# Substitutions in a minibinder against UDP-3-O-(3-hydroxymyristoyl)glucosamine N-acyltransferase

The target was bacterial UDP-3-O-(3-hydroxymyristoyl)glucosamine N-acyltransferase.

Target sequence: MHLIKYVWAVRALIYKAFLGHVGNLSYIGKPTFIEGCKNIQIGNRVRIFPGVRMEAIGDGKIIIGDNVAIEQNVHITSMGSELKIGNNTTISGNVFITNLDHEYRNLNKSIMEQEHILSYTEIGNNSFIGYGASIQAGTILGEQCIVGTNSVVRGKFSDHSVIVGAPGKIIKYYDYQKKKWVKSL

Starting binder sequence: HLSRYDRLAERAIGLARRVLEELEGDPDDPDARQVRANARFFLRYVEDADESDYAVVRGFAIPFAGALQ

Predicted starting complex, target first:
Amino acid sequence: MHLIKYVWAVRALIYKAFLGHVGNLSYIGKPTFIEGCKNIQIGNRVRIFPGVRMEAIGDGKIIIGDNVAIEQNVHITSMGSELKIGNNTTISGNVFITNLDHEYRNLNKSIMEQEHILSYTEIGNNSFIGYGASIQAGTILGEQCIVGTNSVVRGKFSDHSVIVGAPGKIIKYYDYQKKKWVKSL
Amino acid sequence: HLSRYDRLAERAIGLARRVLEELEGDPDDPDARQVRANARFFLRYVEDADESDYAVVRGFAIPFAGALQ
Repeated sequence: MHLIKYVWAVRALIYKAFLGHVGNLSYIGKPTFIEGCKNIQIGNRVRIFPGVRMEAIGDGKIIIGDNVAIEQNVHITSMGSELKIGNNTTISGNVFITNLDHEYRNLNKSIMEQEHILSYTEIGNNSFIGYGASIQAGTILGEQCIVGTNSVVRGKFSDHSVIVGAPGKIIKYYDYQKKKWVKSL
Repeated sequence: HLSRYDRLAERAIGLARRVLEELEGDPDDPDARQVRANARFFLRYVEDADESDYAVVRGFAIPFAGALQ
């Protein structure tokens, strides 16, 4: 296990020639698929586990900060805009993050024939995105947000929000006077 | 006697404590450092958690278990 990370470090060095940026001390496990390499930037100490899929489609950009863990089988798709993942954030396995969607409301046209809906998406610093969560187009998470396992999250959430469910709802926030997480309602 | 949440929380707490104990030996490993930081955060968070936090507690437990394998 530890020895395999040297292979991932070598892959990251090779990817410096193809990605827009790869910071120091980063490693990349064997990806499933990477598209739009020039529009993908990863910072320092980024740890990408195997099976990750990153697609920067057209003018889409994927910008990953420093000290980010991206665990197994994470899928990130960006089109027409930026998708940002802040510093010190953990993206758990099987998470999906996107800034695009498909229009479906036009009758008599297939979903694949309809236009894309493009929205800026951002995950703030120091956040934890739980296993299997889905971060939908247009989602903005502030700093130190927590997303529970298998949640489906869309919308704008302030710093220090705890979000669970499908659709994702705030259940807690951090109260600095009490020095603990308190229920939002 | 114990709820489904209580059993999950006890297991997650045990995993977090094992992460802190068993992964301390390599302070230069950024993966170990990050999972230990998450374990410390989780142990404070869980003090006031209840069944409404089920998805959060489970979300932390999964990577703790994975790190100990």

All structures and outcomes described here were computed, and none was confirmed by experiment.

## Asp53 to His

Replacing the binder's Asp53 with His caused a large decrease in predicted affinity. In the starting design, this loop aspartate lay against the target's Lys172 and formed a salt bridge with it. The histidine variant could not be placed reliably on the target. Histidine is mostly neutral, so losing the charge pair was a plausible cause. The starting sequence remained the working design.

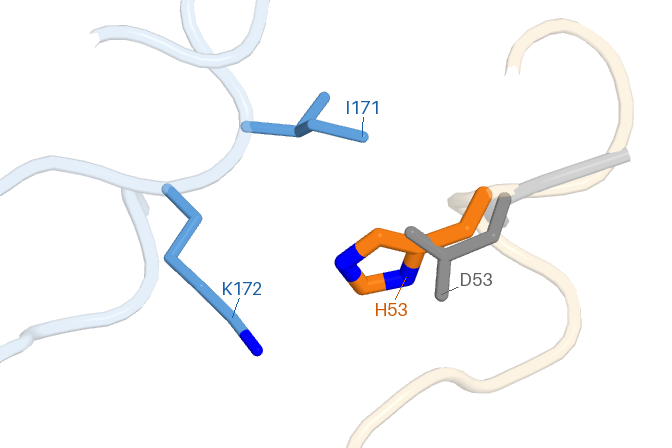
Binder Asp53 to His near target Ile171 and Lys172, with the old side chain in gray, the new one in orange and target residues in blue. The close-ups each come from a single predicted structure, whose polar contacts are dashed; the text follows the consensus of the predictions, so the two can differ.

## Tyr45 to Phe

Predicted affinity decreased sharply when Tyr45, in the binder's second helix, became Phe. Both rings rested against the target's Ile146, Lys172 and Trp181, and the variant added a contact between binder Asp48 and target Lys180, so the contacts did not explain the loss. The missing hydroxyl evidently mattered to the prediction, although it had made no identified hydrogen bond to the target. Tyr45 was kept.

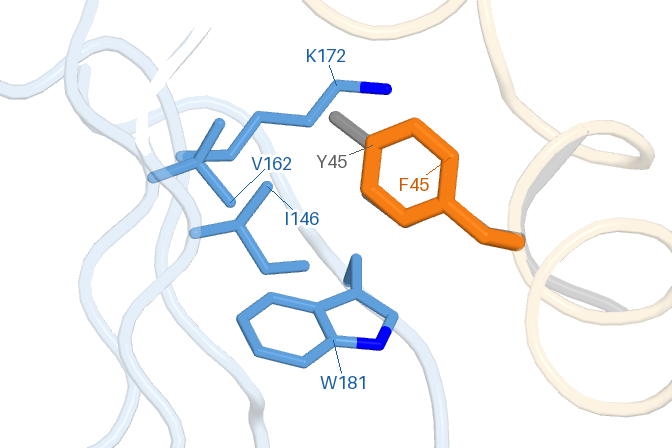
Binder Tyr45 to Phe, with target Ile146, Val162, Lys172 and Trp181.

## Tyr45 to Gln

Changing binder Tyr45 to Gln also decreased predicted affinity greatly, and the substitution was dropped. No dependable binding arrangement emerged, which left the new contacts unknown. Glutamine has a polar tip but no aromatic ring, and it probably could not cover the target's Ile146 and Trp181 as tyrosine had. Together with the Phe variant, this suggested that neither a ring nor polarity sufficed alone.

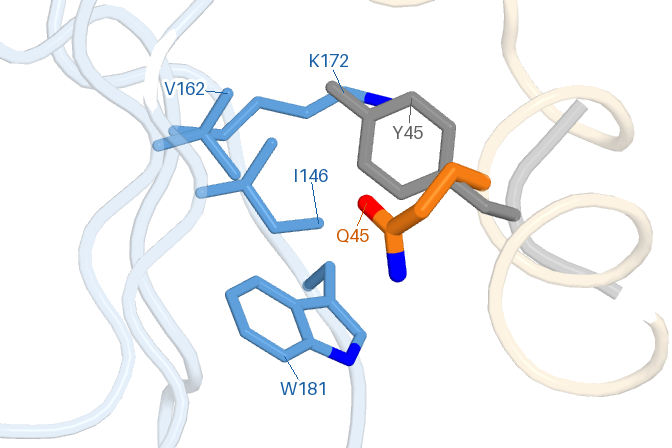
Binder Tyr45 to Gln beside target Ile146, Val162, Lys172 and Trp181.

## Phe60 to Leu

The substitution of Phe60 to Leu, in the binder's third helix, brought a steep decrease in predicted affinity. Phe60 had packed against the target's Phe128, whereas the position of the leucine variant on the target was uncertain. Since leucine is also hydrophobic, the site seemed to depend on the size or flat face of the aromatic ring. The working design retained Phe60.

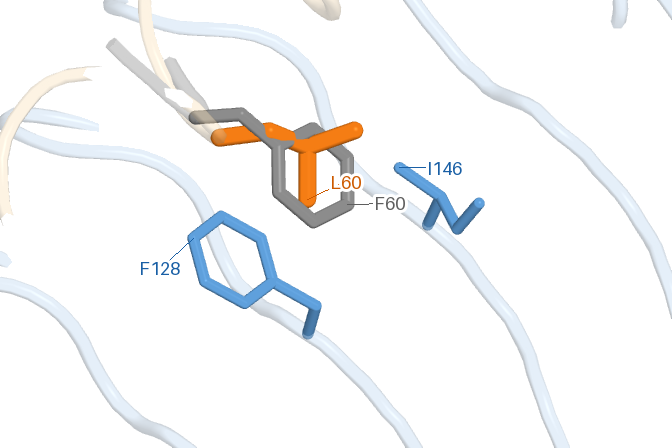
Binder Phe60 to Leu, with target Phe128 and Ile146.

## Tyr45 to Asp

With binder Tyr45 changed to Asp, predicted affinity again decreased by a wide margin. The modelled complex was too uncertain for contacts to be assigned. A short, charged side chain would be expected to lose the ring's packing against target Ile146 and Trp181, and any attraction to the target's nearby Lys172 apparently failed to compensate. Tyrosine stayed in place.

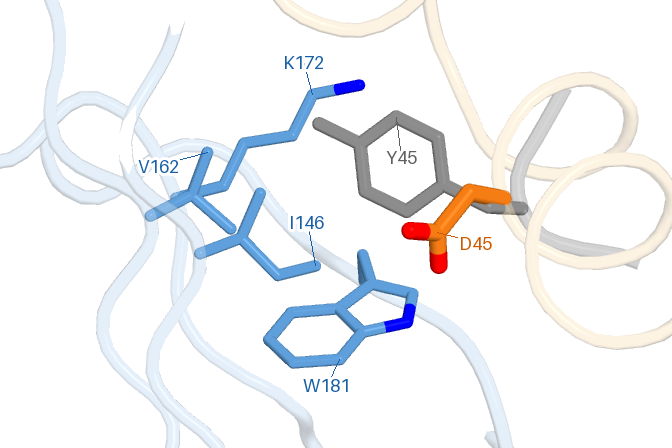
Binder Tyr45 to Asp, overlaid on the earlier design's pose, with target Ile146, Val162, Lys172 and Trp181.

## Asp26 to Glu

Lengthening the binder's loop residue Asp26 to Glu increased predicted affinity. The aspartate had made no consistent contact with the target, while the glutamate just grazed target His2. Elsewhere, binder Asp29 gained a salt bridge with target Lys5, and binder Pro63 came to rest against target Phe128. With so little direct contact, the benefit may have come from a subtle change in how the binder sat. This variant became the working design.

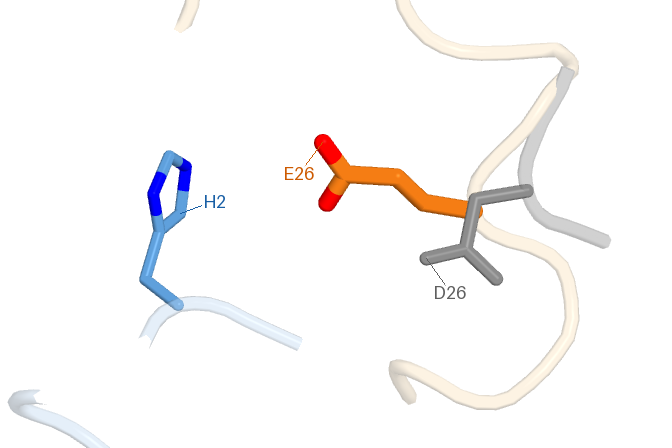
Binder Asp26 to Glu, with target His2.

## Asp50 to Tyr

A large decrease in predicted affinity followed the substitution of binder Asp50 to Tyr. From its loop, the aspartate had formed a salt bridge with the target's Lys183. The tyrosine variant gave no trustworthy complex. A bulky, neutral ring cannot supply that charge pair, which may have helped to anchor this end of the interface. Asp50 was retained.

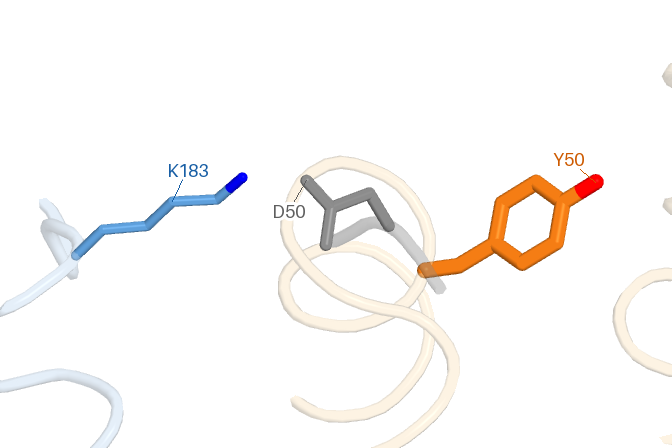
Binder Asp50 to Tyr, superimposed on the earlier design's pose, with target Lys183.

## Asn38 to Leu

Exchanging Asn38 for Leu in the binder's second helix left predicted affinity essentially unchanged. Asparagine had hydrogen-bonded to target Thr90 and packed against target Phe128, and leucine kept only the packing. The salt bridge from binder Asp29 to target Lys5 also disappeared, as did the packing of binder Asp31 against target Arg47. A more hydrophobic neighbor for Phe128 may have offset these losses. The substitution was not carried forward.

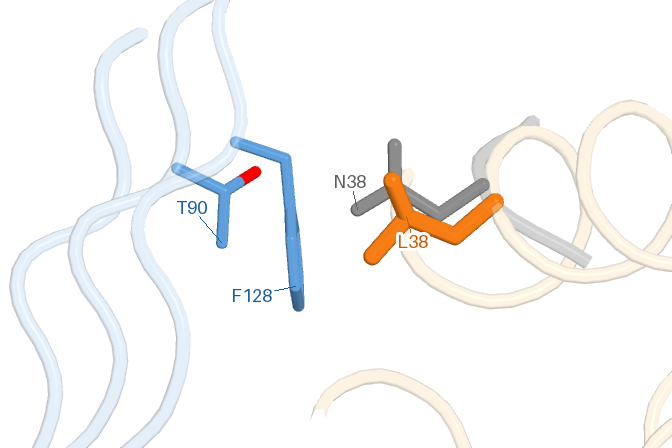
Binder Asn38 to Leu beside target Thr90 and Phe128.

## Asp53 to Glu

Predicted affinity decreased when binder Asp53 was changed to Glu. Glutamate preserved both the packing and the salt bridge with target Lys172 and also reached target Ile171, so no lost contact accounted for the result. The longer, more flexible side chain may have fitted the loop less well. Set beside the larger loss with histidine, this suggested that both charge and length mattered, and Asp53 stayed.

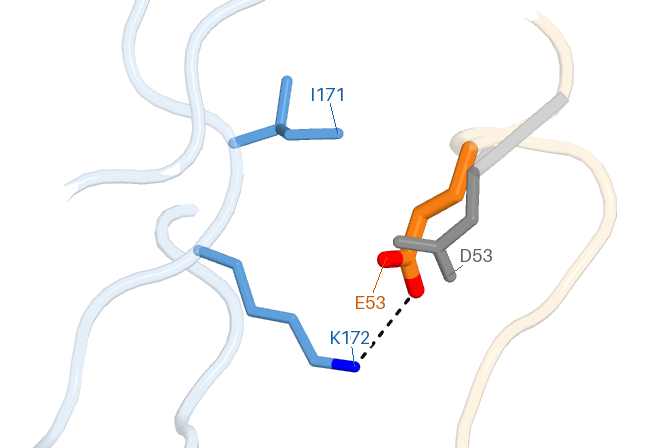
Binder Asp53 to Glu, with target Ile171 and Lys172.

## Gly66 to Arg

Substituting Gly66 to Arg in the binder's third helix produced a large increase in predicted affinity. Glycine had had no stable contact with the target, but arginine lay against target Phe49 and formed a salt bridge with target Glu71. Its long aliphatic stem and positive tip probably suited this pairing of an aromatic and an acidic residue, and replacing glycine may also have steadied the helix.

Binder Asp29 additionally met target Met1, and binder Gln34 gained a hydrogen bond to the backbone of target Asn88. There were apparent costs: Arg66 sat near the like-charged target Lys5, while binder Asp31 lost its salt bridge with target Arg47 and lay close to the like-charged Glu71. The variant was adopted as the working design.

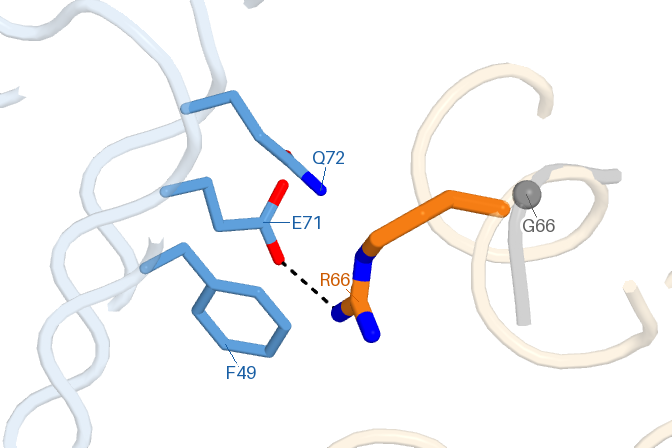
Binder Gly66 to Arg, with target Phe49, Glu71 and Gln72.

## Val35 to Thr

Val35 to Thr, in the binder's second helix, made no appreciable difference to predicted affinity. Neither residue engaged the target consistently. The two have similar branched shapes, and threonine's hydroxyl found no partner across the interface, which fitted the neutral outcome. The working design kept Val35.

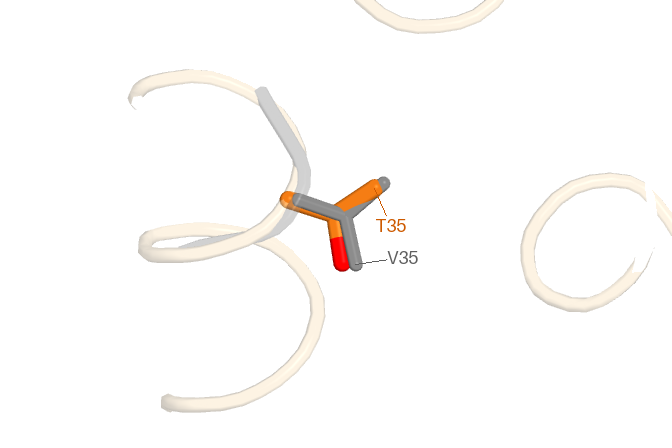
Binder Val35 to Thr, with no target residue near enough to be drawn.

## Glu47 to Lys

Predicted affinity held about level when binder Glu47 became Lys. This position in the second helix made no lasting target contact with either charge. The neighboring binder Asp48 lost a salt bridge with target Lys180, which suggested that this particular pair contributed little. The charge reversal was not kept.

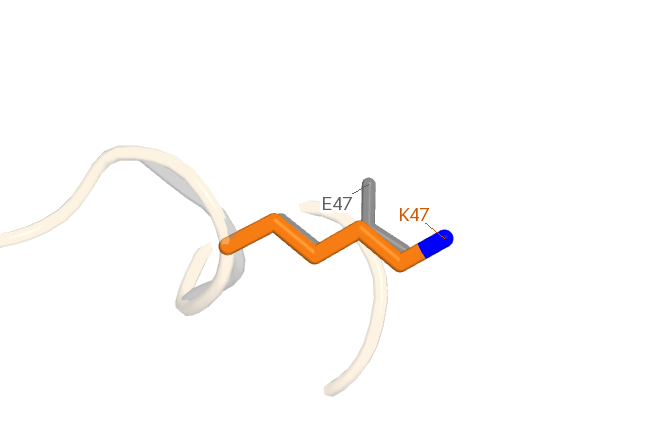
Binder Glu47 to Lys, with no target residue close enough to appear.

## Arg66 to Tyr

Replacing binder Arg66 with Tyr decreased predicted affinity. Tyrosine still lay against target Phe49, added packing and a hydrogen bond with target Gln72, and removed the positive charge near target Lys5. However, the salt bridge with target Glu71 was gone, as was that between binder Asp48 and target Lys180. Because the Lys47 variant had lost the latter without evident harm, the Glu71 pairing was the likelier cause. Arg66 remained.

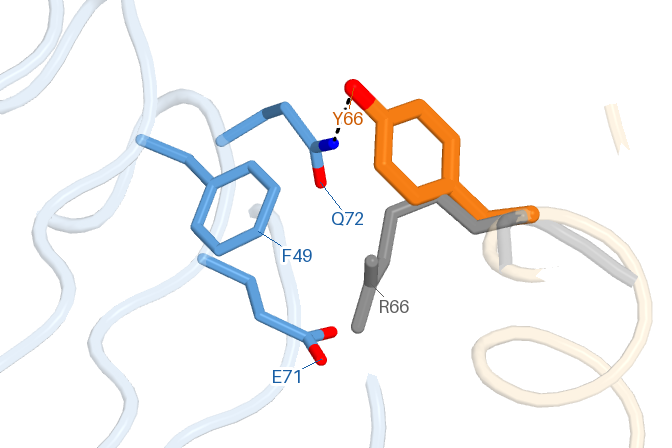
Binder Arg66 to Tyr beside target Phe49, Glu71 and Gln72.

## Pro63 to Asn

An increase in predicted affinity came with Pro63 to Asn in the binder's third helix. Asparagine maintained proline's packing against target Phe128 and added a hydrogen bond to target Glu71, the same residue that binder Arg66 engaged. The gain may have reflected this bond, a more regular helix once proline was removed, or both. Asn63 joined Glu26 and Arg66 in the working design.

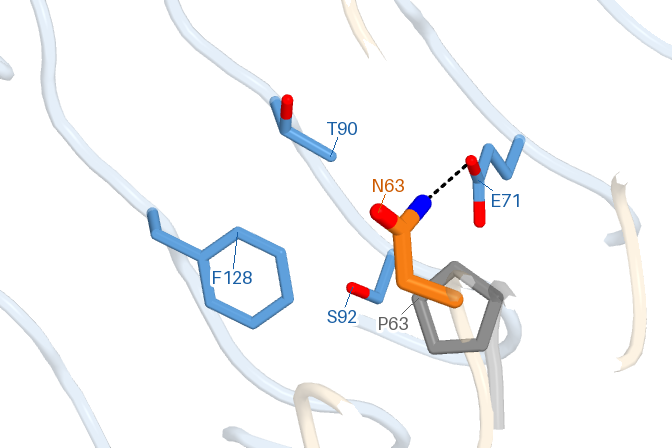
Binder Pro63 to Asn, with target Glu71, Thr90, Ser92 and Phe128.

## Ala55 to Val

Changing Ala55 to Val in the binder's third helix left predicted affinity about the same. Both residues nestled against target Gly148 and Val164 and hydrogen-bonded to target Thr149 through their own backbone, which may explain why the side chain mattered little. The larger valine reached no new partner, and binder Arg58 lost its contact with Thr149. Alanine was retained.

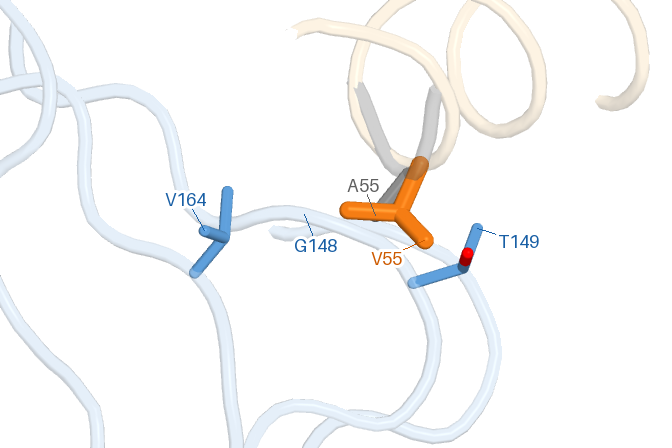
Binder Ala55 to Val, with target Gly148, Thr149 and Val164.

## Pro30 to Trp

Predicted affinity was largely unaffected by Pro30 to Trp, at the start of the binder's second helix. Tryptophan leaned on target Arg45 and Arg47, as proline had. Binder Asp31 regained its salt bridge with Arg47, and binder Gln34 added a hydrogen bond to the backbone of target Thr89. In exchange, binder Asp29 lost its contacts with target Met1, Lys5 and Tyr27. The gains and losses seemed to cancel, and Pro30 stayed.

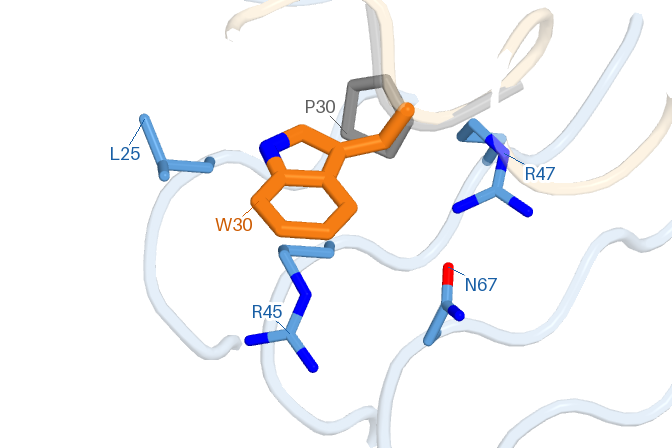
Binder Pro30 to Trp, with target Leu25, Arg45, Arg47 and Asn67.

## The resulting design

The best design overall carried Asp26 to Glu, Pro63 to Asn and Gly66 to Arg. Its interface was modelled with confidence, and its predicted affinity showed a large increase over that of the starting design.

Final binder sequence: HLSRYDRLAERAIGLARRVLEELEGEPDDPDARQVRANARFFLRYVEDADESDYAVVRGFAINFARALQ

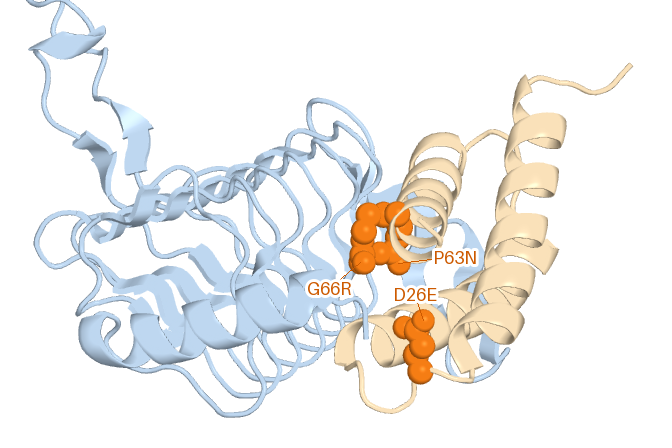
The whole final complex, with the target in pale blue, the binder in pale orange and the substituted side chains Glu26, Asn63 and Arg66 as orange spheres.

## What the predictions favored

The predictions favored aromatic binder residues over the target's hydrophobic patch of Phe128, Ile146 and Trp181. Binder position 45 needed tyrosine over Phe, Gln or Asp, and position 60 needed phenylalanine over Leu. Binder Phe41 and Val56 shared this patch but were not varied. Alongside it, aspartates were favored at binder positions 50 and 53, facing target Lys183 and Lys172.

Around target Glu71, the preferred partners were a hydrogen-bond donor, Asn, at binder position 63 and a long, positive side chain, Arg, at position 66, where it also covered target Phe49. Glutamate was favored over aspartate at binder position 26, perhaps indirectly. Binder positions 30, 35, 38, 47 and 55 each tolerated the one substitution tried, without benefit.

The changes to avoid were removing or altering the tested aromatic side chains, neutralizing binder Asp50 or Asp53, lengthening Asp53, and giving up the positive charge opposite target Glu71. Even conservative substitutions that preserved the modelled contacts decreased predicted affinity at binder positions 45 and 53.